Substitutions in a minibinder against a DUF86 domain-containing protein

The surface covered by the binder was a largely helical face of a DUF86 domain-containing protein from Flavobacteriales, where aromatic and other nonpolar side chains lay among charged groups and loops. The 88-residue minibinder met it mainly with its second and third helices and the loops that followed them. All structures and outcomes described here were computed, and none was measured experimentally.

Target sequence: MKNNTKIFLLHILESIEKLEEITATTSKNQFLENWIIQDAILKNFIVIGEAVANIDEEIKQKYSSVNWRGAKSMRNFIVHEYFSVDLNFVWETILETIPSFKKDLSTIIKDFD

Starting binder sequence: KSELAKAAEKLLEEVKEGKPSEETAMAFIRILSREKKNDNPELEKAGSKIWIQILFGPGGNDDDDDDDEANKEMISYLEEFLKLLEQQ

Predicted structure:
């Protein structure tokens, strides 16, 4: 009954783990100078936001402490305001927001068990 | 006054009046992204706090109307940003 939501949650978590891998193996300067790394990071933010858009509103209300709006806002910004994307701020956004988001999603996924 | 300072002041005014418009917040973000921070790490960090707050804040409380706490935090970030701009 909730299998589609769990699938989207696992997609989000997979993309979060890719972001963490990139920041663990890449310096900020390498990210700023390497378009391939930039594309990988931006693509994963887009995947996260699109997966969030597919999660039922009832689930978002049940887990309202999770920053669903932030994830969607980031994707919308990258897609619609591309020329306003500041890569320094993208890097800081990973560091400041992804650990908390990962913890929240992991909690939800355990509840589906 | 620079375009960035004007945008920050407009956003600050709207936050102090209760609720910033999305249009004003997005205009600030666009101007912030175009301006060079002149190798000023403190200004860049202050700007990143505002950027993150606009895109990600106030997180997690869909049903709580904690506008006062979110507004106070945003006012603090914008005032620090404007102070750093003046020093530049």
């Amino acid at each position: 009954m909730k299998n589609n939501t769990k699938i989207f949650l696992l997609h989000i978590l997979e993309s979060i783990e890719k972001l963490e891998e990139i920041t663990a193996t890449t310096s900020k300067n390498q990210f700023l100078e390497n378009w391939i790394i930039q594309d990988a990071i931006l693509k994963n933010f887009i995947v996260i936001g699109e997966a969030v858009a597919n999660i039922d509103e009832e689930i978002k209300q049940k887990y309202s402490s999770v920053n669903w709006r932030g994830a969607k806002s980031m994707r919308n910004f990258i897609v619609h305001e591309y020329f306003s994307v500041d890569l320094n701020f993208v890097w800081e956004t990973i560091l400041e927001t992804i650990p908390s988001f990962k913890k929240d999603l992991s909690t939800i996924i355990k509840d589906f068990d | 006054k620079s375009e960035l300072a004007k945008a920050a002041e407009k956003l600050l005014e709207e936050v102090k009046e209760g609720k910033p418009s999305e249009e004003t917040a997005m205009a600030f973000i666009r101007i912030l992204s175009r301006e060079k921070k002149n190798d000023n790490p403190e200004l860049e960090k202050a700007g990143s706090k505002i950027w993150i707050q606009i895109l990600f804040g106030p997180g997690g409380n869909d049903d709580d109307d904690d506008d006062d706490e979110a507004n106070k935090e945003m006012i603090s970030y914008l005032e620090e940003f404007l102070k750093l701009l003046e020093q530049q």

Each trial made two substitutions in the best design so far, initially the starting binder, and was compared with that design.

1. The first trial combined S48R and W51Q in helix 3. Ser48 had lain against the target's Phe89 and Glu92, and Trp51 against its Phe77 and Phe89. The variant was predicted to bind far more weakly and was discarded. It could not be placed reliably on the target, so its contacts were unknown. Putting a long cation and a polar amide beside target aromatics may have disrupted nonpolar packing.

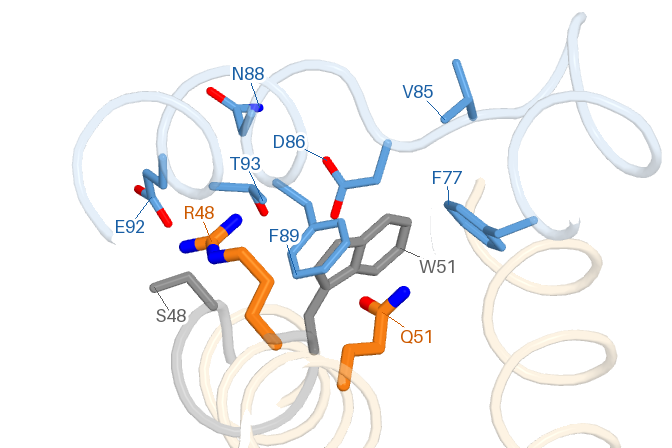
S48R and W51Q near the target's Phe77, Phe89 and Glu92, with old side chains in gray, new ones in orange and target residues in blue. Here and below, any dashes link polar atoms that lie close in one sampled model; the text follows the consensus of the predictions, so the two can differ.

2. E44F and L55F came next, both in helix 3. Glu44 had hydrogen-bonded to the target's Asn88, while Leu55 had touched its Phe77. The modelled interface improved greatly, and this became the best design so far. Phe44 rested against the target's Asn88 and Phe89. Phe55 reached its Ser73, Met74 and Phe77, with backbone hydrogen bonds to Asn67 and Ala71. Elsewhere, the binder's Glu22 gained a hydrogen bond to target Ser73, and its Lys45 formed salt bridges with target Glu92 and Glu96, although its Ser33 and Phe56 lost some contacts. The two rings probably covered more nonpolar surface, but their contributions could not be separated.

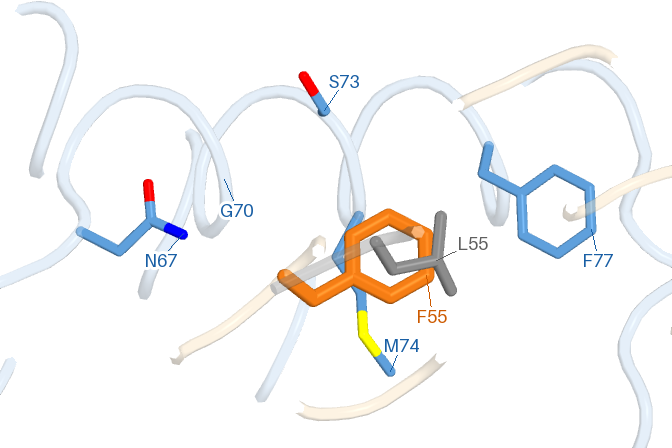
L55F beside the target's Ser73, Met74 and Phe77.

3. L32Q in helix 2 was paired with the reversion F55L. Leu32 had contacted the target's Phe89, and Phe55 the patch around its Met74. This pair was computed to be unfavorable and was not retained. The binder shifted: Gln32 still met Phe89, but Leu55 kept only Ser73 from that patch and made a backbone hydrogen bond to target Arg69. New contacts, including a salt bridge from binder Arg34 to target Glu81, came with losses such as the bridge from binder Lys37 to target Asp86. Reduced nonpolar coverage was a plausible cause.

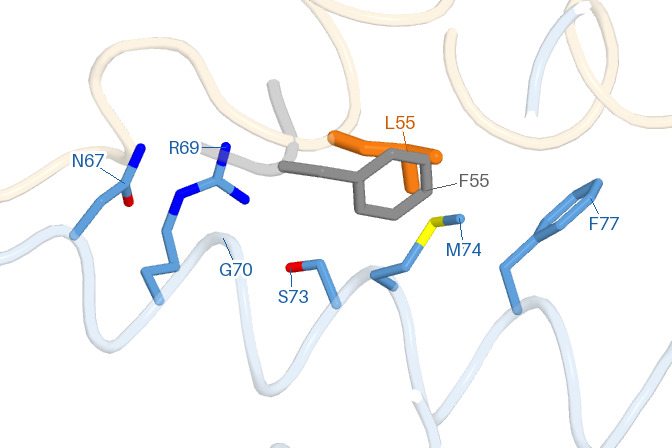
F55L with the target's Arg69, Ser73, Met74 and Phe77.

4. W51I and I54Q altered helix 3. Trp51 had touched the target's Phe77 and Phe89 and now also hydrogen-bonded to its Thr93, while the backbone of Ile54 had bonded to its Asn67. Predicted binding fell sharply, and the pair was dropped. No dependable model of the complex emerged. A branched aliphatic group may have replaced the ring poorly, or glutamine may have unsettled the end of the helix.

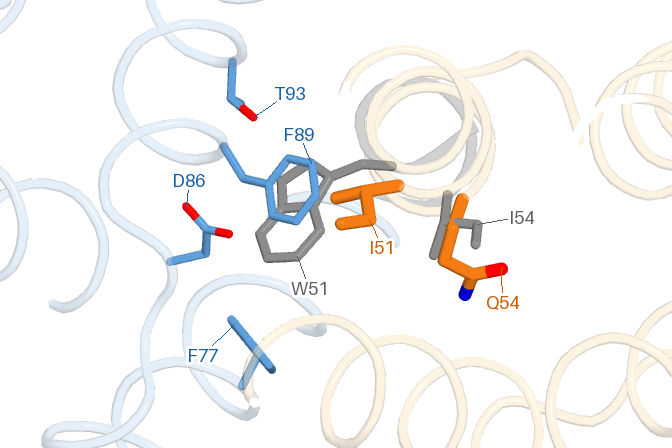
W51I and I54Q, with the target's Phe77, Phe89 and Thr93.

5. L32F enlarged the side chain next to the target's Phe89, and F55Y added a hydroxyl to the ring that met its Ser73, Met74 and Phe77. The combination was predicted to be strongly deleterious and was set aside. The binding geometry was uncertain, leaving crowding at position 32 and burial of the hydroxyl as possible explanations.

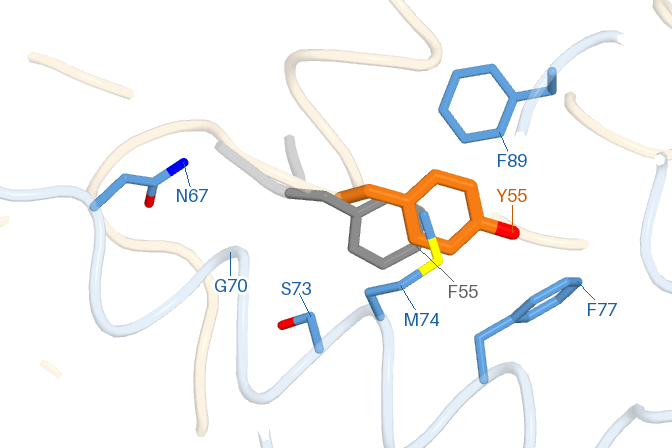
F55Y near the target's Ser73, Met74 and Phe77.

6. S33K and I54N were then tested. Ser33 had only grazed the target's Phe77, Ser84 and Asp86, and Ile54 had made its backbone bond to target Asn67. The variant was predicted to bind much more weakly and was not kept. Its position on the target was unresolved. Lysine may have been too long for the site, and asparagine is generally less favorable than isoleucine in a helix.

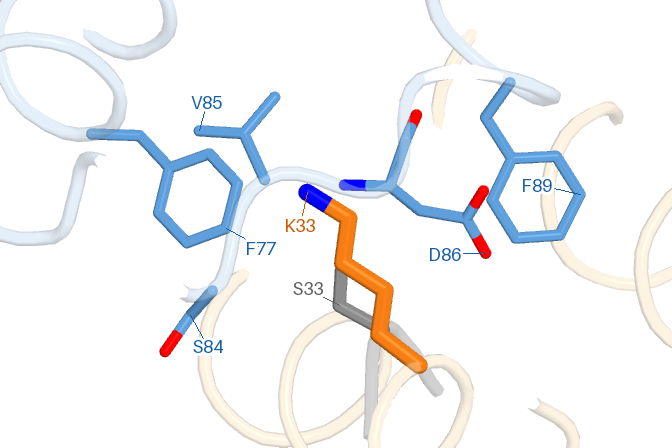
S33K near the target's Phe77, Ser84 and Asp86, with the variant overlaid on the earlier design's pose.

7. A25E in helix 2 accompanied W51Y. Ala25 had made no persistent target contact, whereas Trp51 had engaged the target's Phe77, Phe89 and Thr93. The pair was predicted to be beneficial, and both substitutions joined Phe44 and Phe55 in the best design so far. Glu25 formed a salt bridge with target Arg69, although the binder's Lys19 also came near that like charge. Tyr51 retained only the Phe89 contact. The new ion pair may have supplied the gain while tyrosine preserved enough aromatic packing, but neither was tested alone.

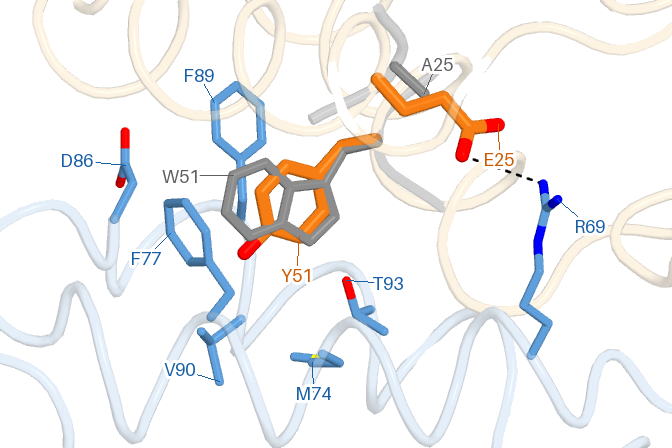
A25E and W51Y with the target's Arg69, Phe77, Phe89 and Thr93.

8. N38A changed a loop residue that had brushed the target's Asn88, and S48K replaced the serine against its Phe89. The modelled interface deteriorated severely, so neither was adopted. Although the complex could not be modelled with confidence, the result resembled that of the pair containing S48R. Position 48 may have lacked room for a long cation, despite the target glutamates nearby.

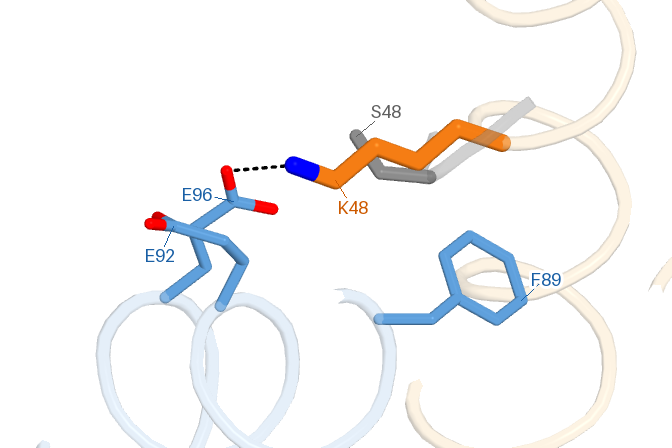
S48K beside the target's Phe89, Glu92 and Glu96.

9. S33H was combined with N61W, in the loop after helix 3. Ser33 by now hydrogen-bonded to the backbone of target Ser84. Asn61 had touched target Asn67 and bonded to the backbone of Ser64, Val66, Trp68 and Arg69. These substitutions were computed to be highly unfavorable and were abandoned. No reliable pose was obtained. Tryptophan could hardly have reproduced the bonds of a compact amide, and histidine may have added crowding.

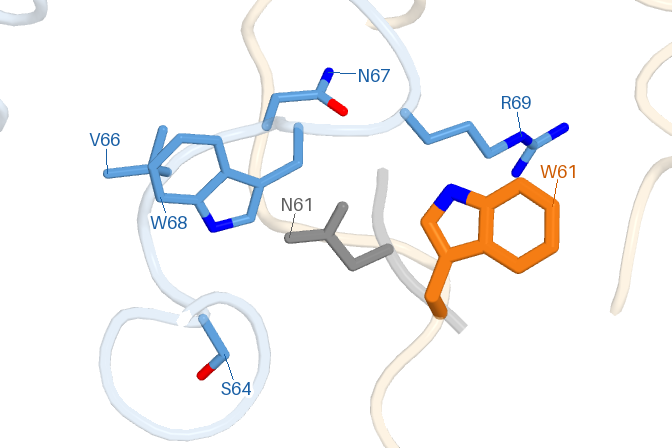
N61W among the target's Ser64, Val66, Asn67, Trp68 and Arg69.

10. G57N and G60L replaced two loop glycines whose backbones had hydrogen-bonded to the target's Asn67 and Arg69, respectively. Far weaker binding was predicted, and the glycines were kept. The variant's placement was doubtful. Glycine permits backbone angles and close approaches that are difficult for other residues, and this loop may have depended on them.

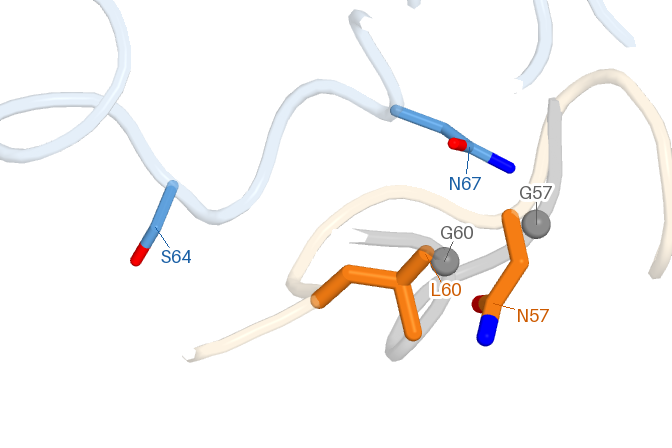
G57N and G60L near the target's Ser64 and Asn67, with the variant superimposed on the earlier design's pose.

11. I52K and G57D introduced two charges. Ile52 had nestled against the target's Glu92, Thr93 and Glu96, and Gly57 had bonded to its Asn67. The pair was predicted to be very deleterious and was rejected, with no trustworthy structure to inspect. Lysine might have seemed suited to the glutamates, but isoleucine probably packed against the nonpolar parts of these side chains. The loss of Gly57 could also have been responsible.

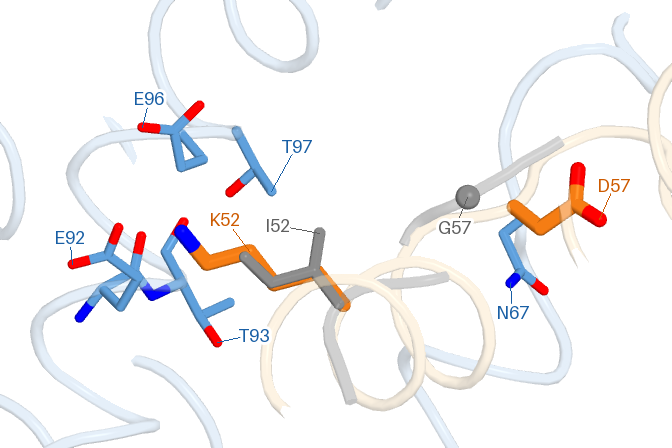
I52K and G57D with the target's Asn67, Glu92, Thr93 and Glu96, the variant being laid over the earlier design's pose.

12. R30E and D62I changed two salt-bridging residues: Arg30 in helix 2 had paired with target Glu81, and Asp62 in the loop with target Arg69. The modelled interface deteriorated greatly, and the variant went no further. Its arrangement remained uncertain, but neither bridge could have survived, and Glu30 might have repelled Glu81.

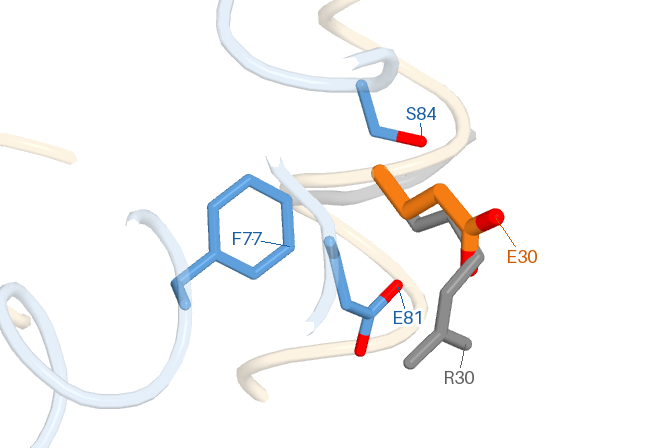
R30E near the target's Phe77, Glu81 and Ser84, with the variant overlaid on the earlier design's pose.

13. R30L made the partner of target Glu81 nonpolar, while I54L exchanged isomers at the residue whose backbone bonded to target Asn67. The variant was predicted to bind far more weakly and was discarded, again without a well-defined pose. Both pairs that removed Arg30 fared badly, consistent with a need for its positive charge. The same held for all three that replaced Ile54, however, so its branched shape may also have mattered.

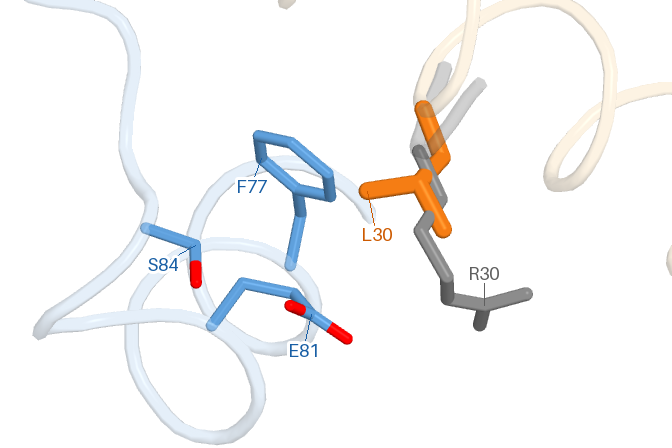
R30L beside the target's Phe77, Glu81 and Ser84.

14. The reversion E25A was made together with S33N. Glu25 had paired with target Arg69, and Ser33 had bonded to the backbone of target Ser84. The change was computed to be strongly unfavorable and was not carried forward. No convincing complex was predicted. Because earlier designs had tolerated Ala25, albeit alongside Trp51, the lost bridge seemed an incomplete explanation. Asparagine, like lysine and histidine, may have been too large for position 33.

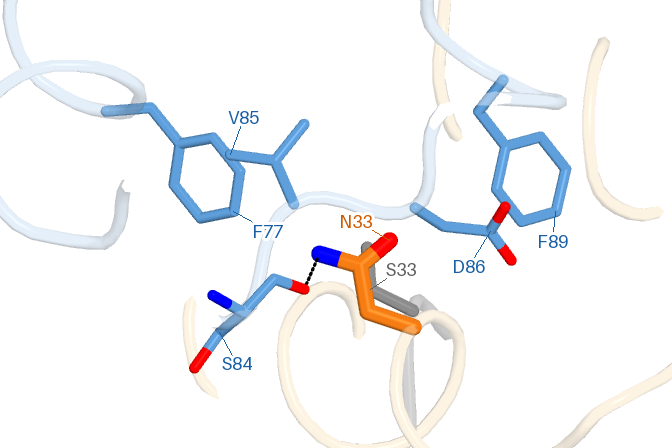
S33N near the target's Phe77, Ser84 and Asp86.

15. F44R and F56M replaced two rings in helix 3. Phe44 had covered the target's Asn88 and Phe89, and Phe56 had sat among its Phe45, Met74, Thr93, Thr97 and Phe101. Predicted binding was much weaker, and both phenylalanines stayed. Arg44 kept the old neighbors and added a salt bridge to target Asp86, but Met56 no longer reached Phe45 or Met74. The binder's Lys45 lost both salt bridges and its Lys37 left target Phe89, while its Pro20 and Ser21 gained backbone bonds to target Arg69. The new polar contacts apparently did not offset these losses, which included poorer filling of the nonpolar pocket.

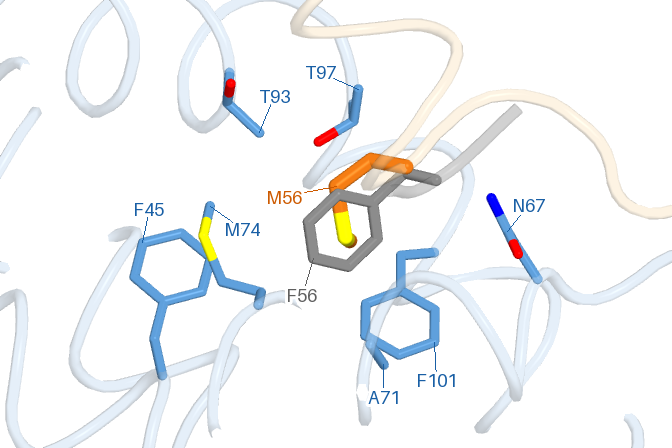
F56M among the target's Phe45, Met74, Thr93, Thr97 and Phe101.

16. K19A and K45L removed two positive charges. Lys19, in a loop, had lain near the like-charged target Arg69, and Lys45 in helix 3 had bridged target Glu92 and Glu96. The pair was predicted to be severely deleterious and was not adopted. Neither new residue made a lasting target contact, and the binder's Asp62 lost its bridge to Arg69. Any relief of repulsion was probably outweighed by the lost salt bridges.

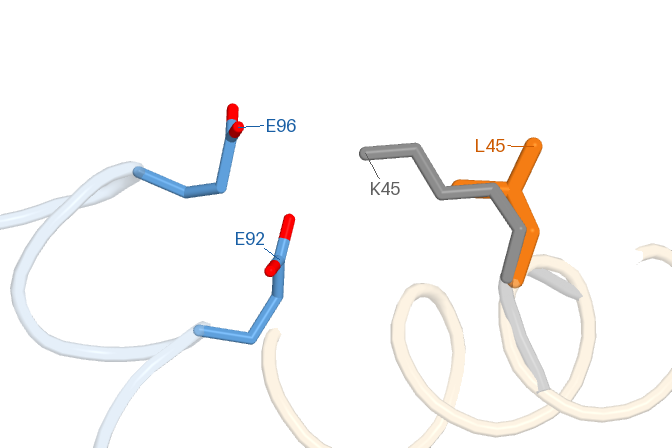
K45L with the target's Glu92 and Glu96.

The best design overall came from trial 7 and carried A25E, E44F, W51Y and L55F. Its interface was modelled with confidence, and it was predicted to bind far more tightly than the starting binder.

Final binder sequence: KSELAKAAEKLLEEVKEGKPSEETEMAFIRILSREKKNDNPELFKAGSKIYIQIFFGPGGNDDDDDDDEANKEMISYLEEFLKLLEQQ

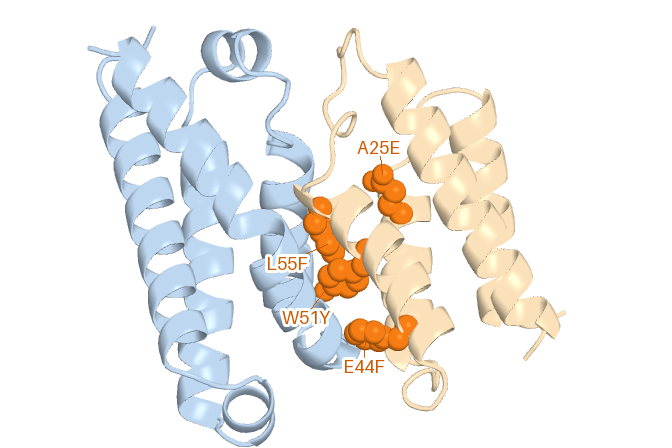
The final complex, with the target in pale blue, the binder in pale orange and the side chains that differ from the start as orange spheres.

Because substitutions came in pairs, the preferences of individual positions remained inferences. The predictions favored an aromatic center on the binder: Phe44 and Tyr51, supported by Leu32, against target Phe89; Phe55 against target Ser73 and Met74; and Phe56 in the pocket containing target Phe45 and Phe101. The binder's Ile52 added packing around target Thr93, and its Met26 and Ile29, which were never varied, covered target Phe77.

Around this center, the models favored complementary charges: binder Glu25 and Asp62 for target Arg69, Arg30 for Glu81, Lys45 for Glu92 and Glu96, and the untested Lys37 for Asp86. They also favored small serines at binder positions 33 and 48, and an intact Ile54, Gly57, Gly60 and Asn61 for hydrogen bonding to the target around Asn67. The changes to avoid, on these predictions, were enlarging the serines or glycines, removing salt bridges, and trading central nonpolar residues for charged or flexible ones, even where an opposite charge lay nearby.